Nanobody design against the enamine deaminase RidA

The site on RidA, an enamine deaminase from an unclassified Syntrophus, posed a problem of mixed chemistry. Its largely helical surface set a few nonpolar side chains among lysines, acidic residues and hydroxyl groups, so a binder had to cover exposed carbon while leaving the polar groups with partners or access to water.

Target sequence: METIRIRPKHFPVPVAPFSYAIKVIGGSFMFIPNQIPVDSRGQIVGKGDILSQATQVYENLKAILSERNVTFENIVKLTWYLTTRENWKPVVEVRNKYFKDKWPAATFVLLDRLSREDVLIELNAIAIIE

Starting nanobody sequence: EVQLVESGGGLVQAGGSLRLSCAASGFTLDDLIAYWYRQAPGKEREWVAAILSSGITSYADSVKGRFTISRDNSKNTVYLQMNSLKPEDTAVYYCNVLEISRKTPAKHYWGQGTQVTVSS

Backbone model:
């Protein structure tokens, strides 16, 4: 299983941690639905607190990846949703604690409301596994 | 022997100011996220403010414009400057730091709290 990160020659170095394109050769896909900032009891963590909510959604994603003994480096696509632009930068700073230098292809979506009251962030991913 | 110790609480008149401090020992704040929370009698603990190691800050709507979180990594200390205090700001204020690890669950460390009382 192999991943190749592609940056077209005339494209700038990204201002945020993402890859322009990723070619995958071999392996299997793991499709991960939207993670919301809930703990194991289904309770929303960090009401009004974007940093706690971002941490919780990434911790939920980490737990799913661990079921197949894979890490954030195996994520090839990340889609993330916020309710306000002001939260973009703090969420990217949280993301940088989980990804090191193998950035996924990333899609950001700004929405008026998410799945539940008080949810400020959701994210989903596609990972590759052997 | 990880410890967070809050100080600077007290009694203050409405409209007044206080500065809270949170000194860390047994670890460094350098890459950790720091928070202030508060808990009023009979209420759940609520988030007040956060500061990233980069200096990016975030605030609860109820304190925005009145409270300022800051950090001094050379003193291993987090601060909360509270201005224009209101009686509804009366609470025990807690310092918290969040450690994120790629291999283990993220972990919160809590201080013991400092009382802030705002009289009308």
């Amino acid at each position: 299983m192999e991943t190749i990160r592609i940056r077209p020659k005339h494209f700038p170095v990204p201002v945020a941690p993402f890859s322009y394109a990723i070619k995958v050769i071999g392996g299997s896909f793991m499709f991960i639905p939207n993670q919301i900032p809930v703990d194991s009891r289904g309770q929303i963590v960090g009401k009004g607190d974007i940093l706690s909510q971002a941490t919780q959604v990434y911790e939920n994603l980490k737990a799913i990846l661990s079921e197949r003994n894979v890490t954030f480096e195996n994520i090839v696509k990340l889609t993330w949703y916020l309710t306000t632009r002001e939260n973009w930068k703090p969420v990217v700073e949280v993301r940088n604690k989980y990804f090191k230098d193998k950035w996924p292809a990333a899609t950001f979506v700004l929405l008026d409301r998410l799945s539940r009251e008080d949810v400020l962030i959701e994210l989903n991913a596609i990972a590759i596994i052997e | 022997e990880v410890q967070l110790v809050e100080s600077g609480g007290g009694l203050v008149q409405a409209g007044g100011s206080l500065r809270l401090s949170c000194a860390a020992s047994g670890f460094t704040l350098d890459d950790l996220i720091a928070y202030w929370y508060r808990q009023a009698p009979g209420k759940e603990r609520e988030w007040v403010a956060a500061i990233l190691s980069s200096g990016i800050t975030s605030y609860a709507d109820s304190v925005k414009g009145r409270f300022t979180i800051s950090r001094d990594n050379s003193k291993n200390t987090v601060y909360l400057q509270m201005n224009s205090l209101k009686p509804e700001d009366t609470a025990v204020y807690y310092c918290n730091v969040l450690e994120i690890s790629r291999k283990t669950p993220a972990k919160h460390y809590w201080g013991q709290g400092t009382q802030v009382t705002v009289s009308s």

All structures and outcomes described here were computed, and none was measured. Residues are numbered sequentially along each chain, without an antibody numbering scheme. Each round mutated the best design so far, called the parent sequence, and was compared with it. Only improvements were carried forward.

Round 1 changed Leu98 to Met in CDR3, and predicted affinity fell. The leucine had rested against target Thr55, whereas the mutant could not be placed reliably on the target. A flexible, unbranched side chain may have filled that space less well.

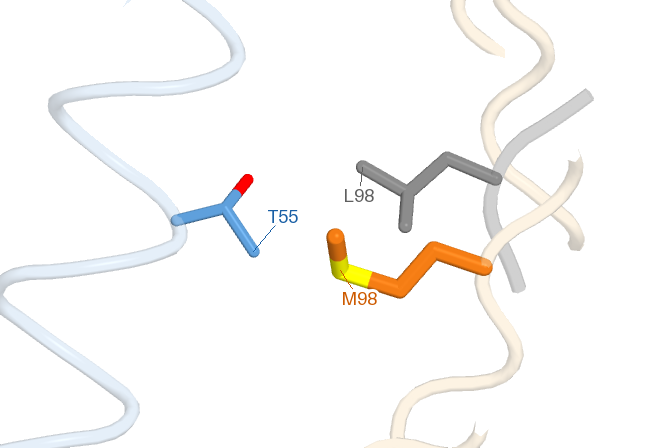
Leu98 to Met beside target Thr55, with the old side chain in gray, the new one in orange and the target in blue. Only one of the repeated predictions is pictured each time, with dashes for its possible hydrogen bonds; only those that persist from model to model count as bonds in the text.

Round 2 combined Leu32 to Lys, Ala34 to Pro and Ile56 to Leu, and was predicted to be advantageous. Positions 32 and 34 in CDR1 had no lasting target contact before or after. In CDR2, Ile56 had lain against target Lys89, Pro90 and Glu93, and Leu56 kept only Lys89, but binder Ser53 and Ser54 gained backbone hydrogen bonds to target Glu93. The loop may have settled more favorably against that glutamate, although no single mutation could be credited. All three entered the parent sequence.

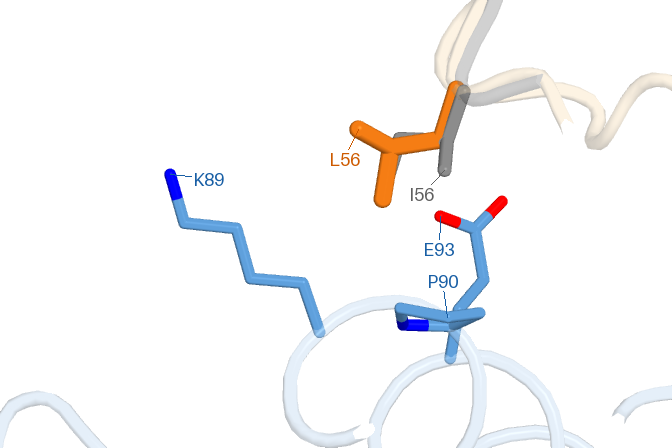
Ile56 to Leu, with target Lys89, Pro90 and Glu93.

In round 3, Lys32 to Asp, Ile100 to Phe and Arg102 to Lys together lowered predicted affinity. Asp32 only grazed target Lys97, and Phe100 kept the isoleucine's contacts with target Thr55, Lys97 and Tyr98. Arg102 had hydrogen-bonded to the backbone of target Tyr98 and leaned on target Lys100, while its replacement merely brushed target Lys62 and Lys100. The backbone bonds from binder Ser53 and Ser54 also disappeared. These losses plausibly explained the decline, but the mutations' effects could not be separated.

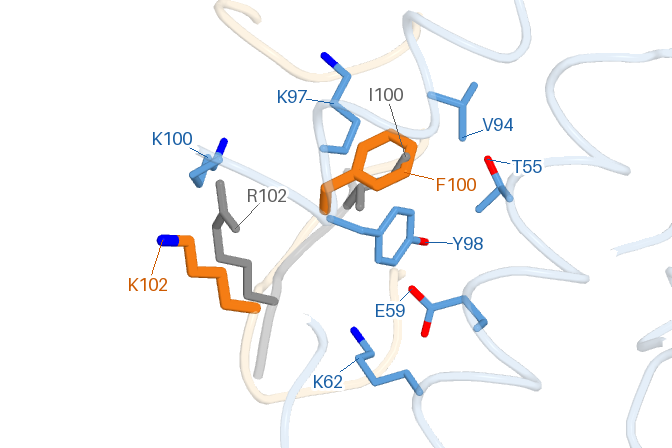
Ile100 to Phe and Arg102 to Lys, with target residues including Thr55, Lys62, Lys97, Tyr98 and Lys100.

Round 4 changed Ile33 to Gln in CDR1, and predicted affinity fell sharply. Ile33 had packed against target Lys97, probably along the carbon portion of the lysine, and the mutant gave no dependable binding arrangement. A polar amide was likely a poor substitute in that role.

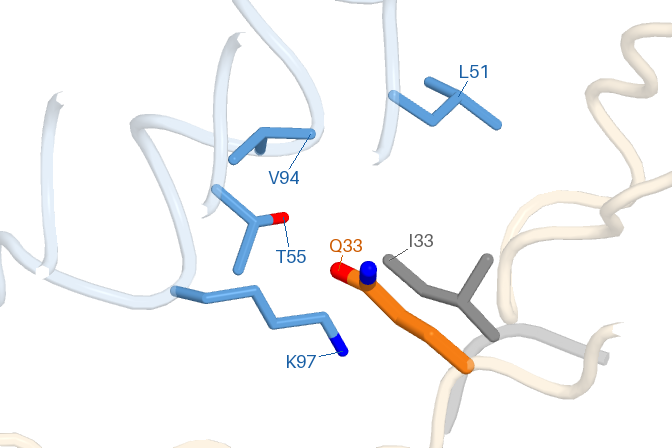
Ile33 to Gln, with target Leu51, Thr55, Val94 and Lys97.

Round 5 brought together Leu52 to Phe, Ser54 to Ala and Leu98 to Val, a set predicted to be severely damaging. Leu52 had nestled against target Leu51, Pro90 and Glu93, Ser54 had hydrogen-bonded to that glutamate, and Leu98 had met target Thr55. The mutant's position on the target was uncertain. Added bulk, a missing hydroxyl or shorter reach could each have contributed.

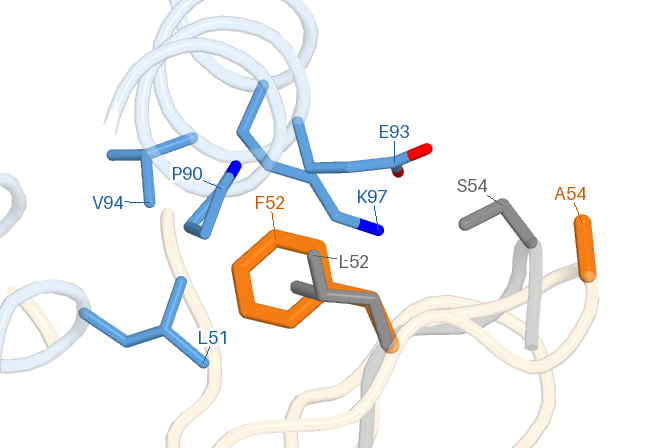
Leu52 to Phe and Ser54 to Ala, with target Leu51, Pro90, Glu93, Val94 and Lys97.

With Leu29 to Ile in round 6, predicted affinity rose. Neither side chain made steady contact with the target, so the contacts did not explain the gain, although an effect on the shape of CDR1 was possible. Ile29 joined the parent sequence.

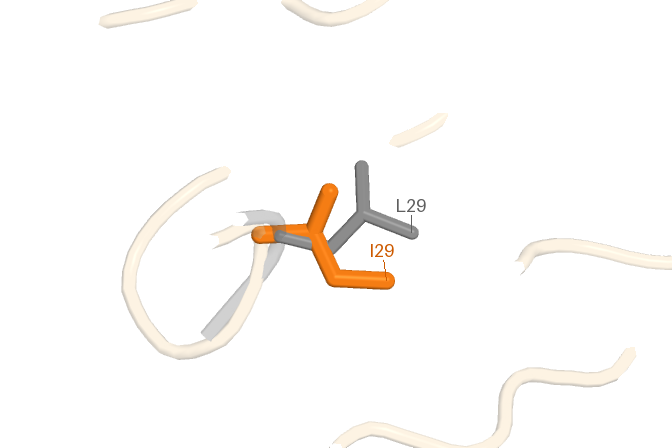
Leu29 to Ile, with no target residue near enough to be drawn.

Round 7 changed Ile33 to Asn, which caused a large drop in predicted affinity. The parent sequence had held Ile33 against target Lys97, but no convincing complex emerged for the mutant. Together with the glutamine result, this suggested that an amide of either length was unsuitable here.

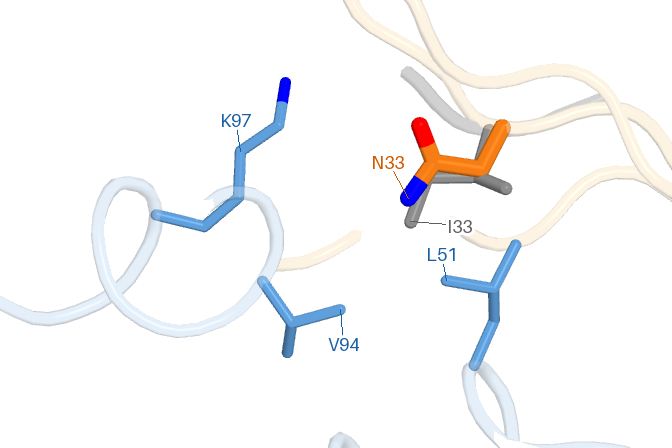
Ile33 to Asn, with target Leu51, Val94 and Lys97.

Round 8 changed His108 to Arg in CDR3, and predicted affinity rose sharply. The histidine had no steady partner on the target, whereas the arginine hydrogen-bonded to target Ser52. Its longer side chain probably brought a donor within reach of the serine. Arg108 was carried forward in the parent sequence.

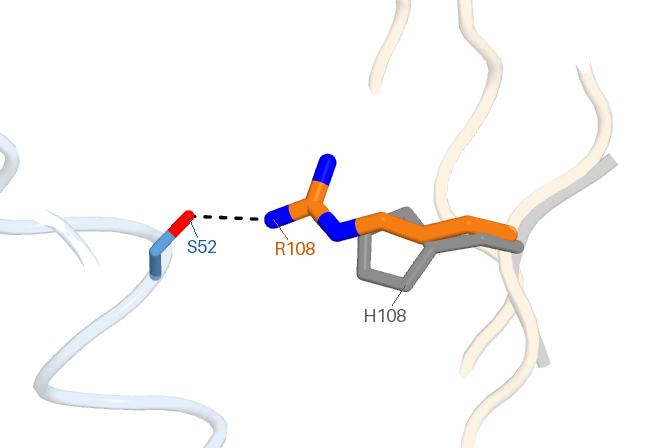
His108 to Arg, with target Ser52.

In round 9, Tyr35 to Arg, Arg102 to Trp and Pro105 to Lys were jointly predicted to be very damaging. Tyr35 had hydrogen-bonded to target Asp49 and Ser52, including the serine's backbone, and had packed against the aspartate. Arg35 formed a salt bridge with that aspartate and still bonded to the serine, but lost the packing and the backbone bond. Trp102 kept contact with target Lys100 and added Tyr98, while position 105 stayed at the fringe.

Elsewhere, binder Tyr37 gained a bond to target Asp49, but binder Trp47 lost its bond to the backbone of target Lys47, and binder Ser53 and Ser54 lost their backbone bonds to target Glu93. The new contacts apparently could not repay this wider disruption.

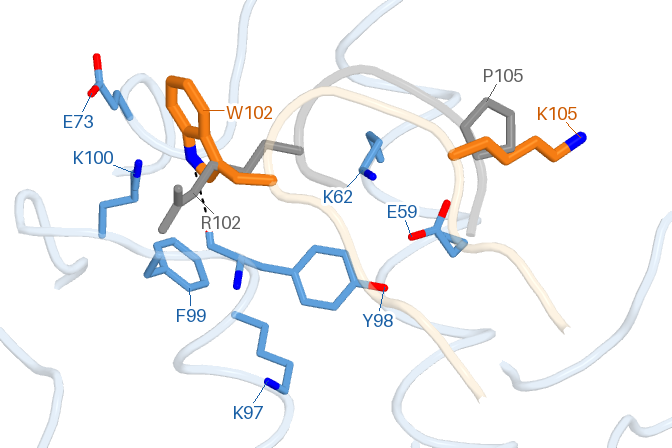
Arg102 to Trp and Pro105 to Lys, with target residues including Glu59, Lys62, Tyr98 and Lys100.

Round 10 changed Ile100 to Ala, and predicted affinity fell. The isoleucine had spanned target Thr55, Lys97 and Tyr98, whereas alanine reached only the tyrosine. Binder Arg102 gained a backbone-to-backbone bond with target Lys97, but the lost nonpolar coverage seemed to matter more.

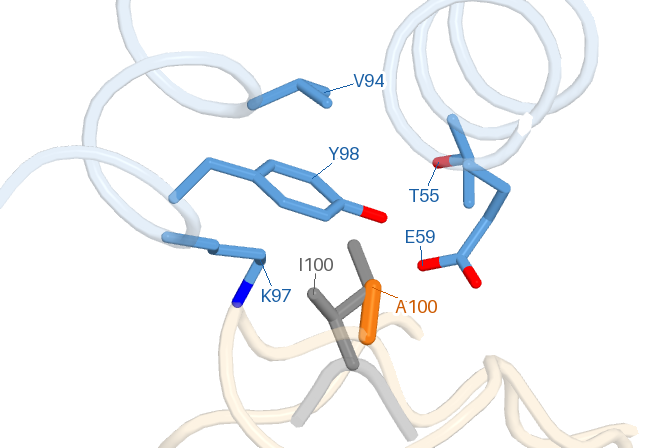
Ile100 to Ala, with target Thr55, Glu59, Val94, Lys97 and Tyr98.

Ile33 to Met, in round 11, was predicted to be damaging. The side chain's contact moved from target Lys97 to target Leu51, and binder Ser53 and Ser54 lost their backbone bonds to target Glu93. Methionine cost less than either amide, suggesting that both nonpolar character and isoleucine's branched shape counted.

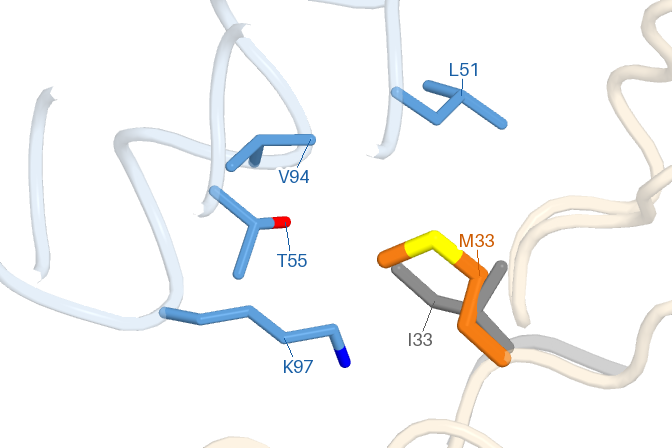
Ile33 to Met, with target Leu51, Thr55, Val94 and Lys97.

Round 12 changed Arg108 to Leu, and predicted affinity fell steeply. Leucine, which has no side-chain donor, lost the bond to target Ser52 and found no steady contact. Binder Ile33 also left target Lys97, and binder Tyr35 and Trp47 lost their hydrogen bonds to target Asp49 and Lys47, respectively. New contacts, including a salt bridge from binder Lys64 to target Glu86, did not compensate. Arg108 may therefore have helped to position the whole interface.

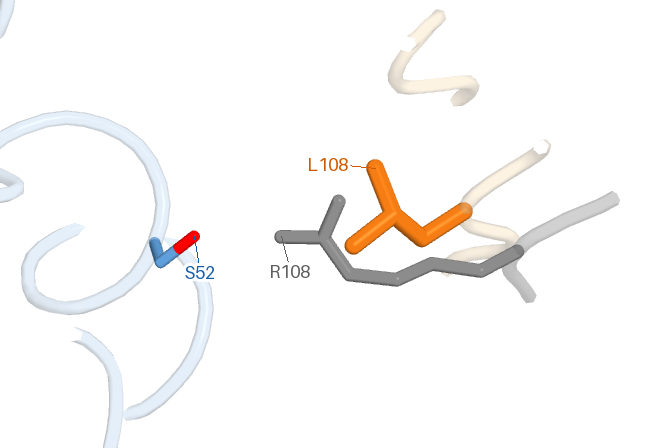
Arg108 to Leu, with target Ser52.

In round 13, Ser101 to Ile was predicted to be strongly damaging. The backbone bond from this position to target Lys62 survived, but those from binder Ser53 and Ser54 to target Glu93 did not. A bulkier residue in CDR3 may have shifted how the nanobody sat, since the local contact did not explain the loss.

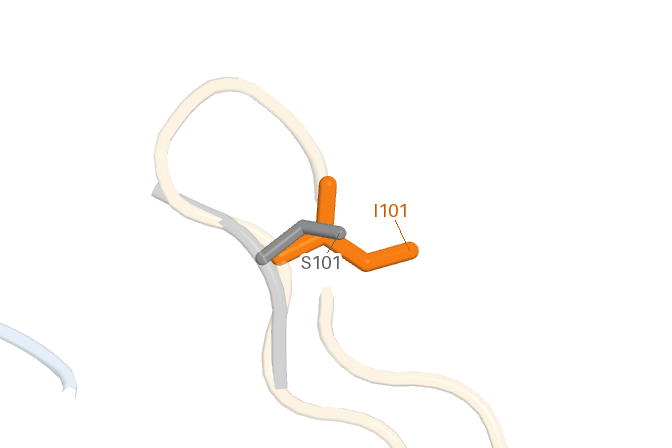
Ser101 to Ile, with no target residue near enough to be drawn.

Round 14 combined Ser53 to Pro, Ser58 to Arg and Lys107 to Arg, and predicted affinity was essentially unchanged. Proline, lacking a backbone NH, gave up the bond to target Glu93 and lay against target Lys97. Ser58 had scarcely reached target Ile50, while Arg58 packed against target Ile50 and Leu51 and hydrogen-bonded to target Asn87. Position 107 remained without a steady partner. Gains and losses may have cancelled, and the parent sequence was retained.

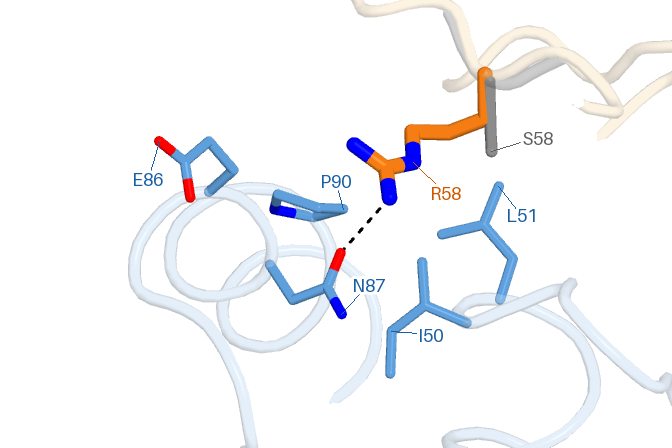
Ser58 to Arg, with target Ile50, Leu51, Glu86, Asn87 and Pro90.

Thr104 to Tyr, in round 15, was predicted to be tolerated, without a gain that would carry it forward. Both residues bonded to target Lys62 through the binder's backbone, which probably explained why the side chain made little difference.

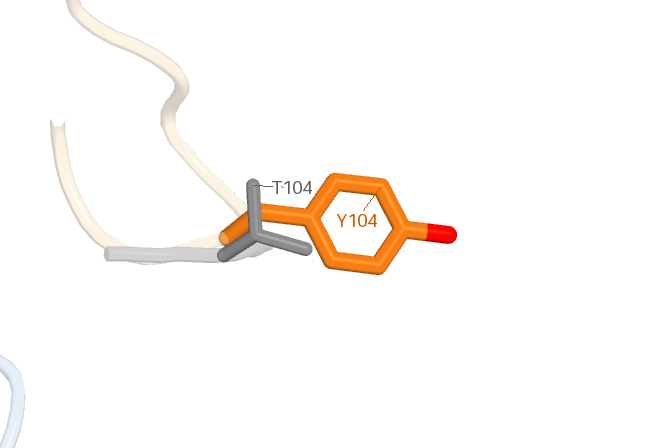
Thr104 to Tyr, with no target residue near enough to be drawn.

Round 16 changed Leu98 to Phe, and predicted affinity fell by a wide margin. The ring still met target Thr55, and binder Arg102 gained a bond to the backbone of target Phe99, but the backbone bonds from binder Ser53 and Ser54 to target Glu93 were lost. The larger side chain may have tilted the nanobody away from that glutamate.

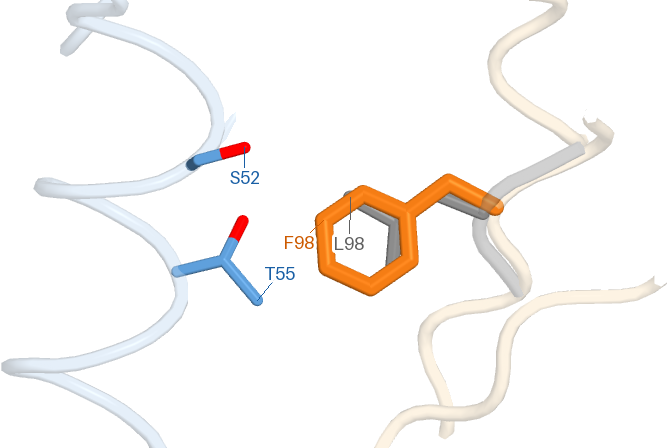
Leu98 to Phe, with target Ser52 and Thr55.

The best design was the one from round 8, carrying Leu29 to Ile, Leu32 to Lys, Ala34 to Pro, Ile56 to Leu and His108 to Arg. Its predicted affinity was far above that of the starting nanobody, and its interface was modelled with confidence.

Final sequence: EVQLVESGGGLVQAGGSLRLSCAASGFTIDDKIPYWYRQAPGKEREWVAAILSSGLTSYADSVKGRFTISRDNSKNTVYLQMNSLKPEDTAVYYCNVLEISRKTPAKRYWGQGTQVTVSS

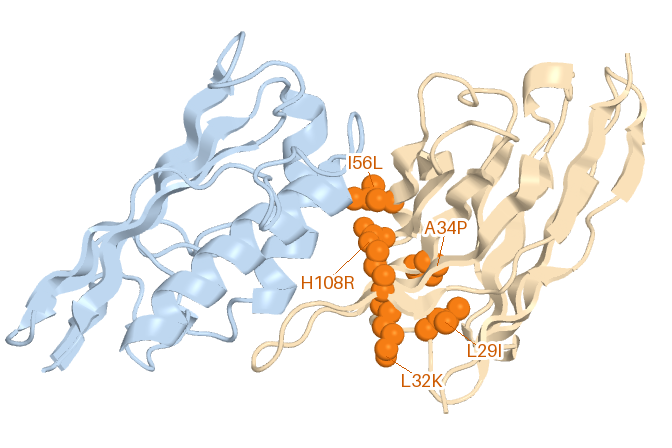
The whole final complex, with the target in pale blue, the binder in pale orange and the side chains that differ from the start as orange spheres.

Overall, the predictions favored branched aliphatic side chains at the binder's packing positions: Ile33 against target Lys97, Leu98 against target Thr55, and Ile100 across target Thr55, Lys97 and Tyr98. The clearest gain came from a long hydrogen-bond donor, Arg108, reaching target Ser52. Binder Tyr35, beside target Asp49 and Ser52, and binder Leu52, against target Leu51 and Pro90, also appeared worth keeping, though they were mutated only in combinations. Ile29 was favored despite having no steady target contact.

The predictions also favored preserving the CDR2 backbone bonds to target Glu93, whose joint loss accompanied several declines. They argued against amides or methionine at binder position 33, methionine or phenylalanine at 98, alanine at 100, isoleucine at 101 and leucine at 108. Room for variation appeared at position 104 and, when mutated together, at 53, 58 and 107.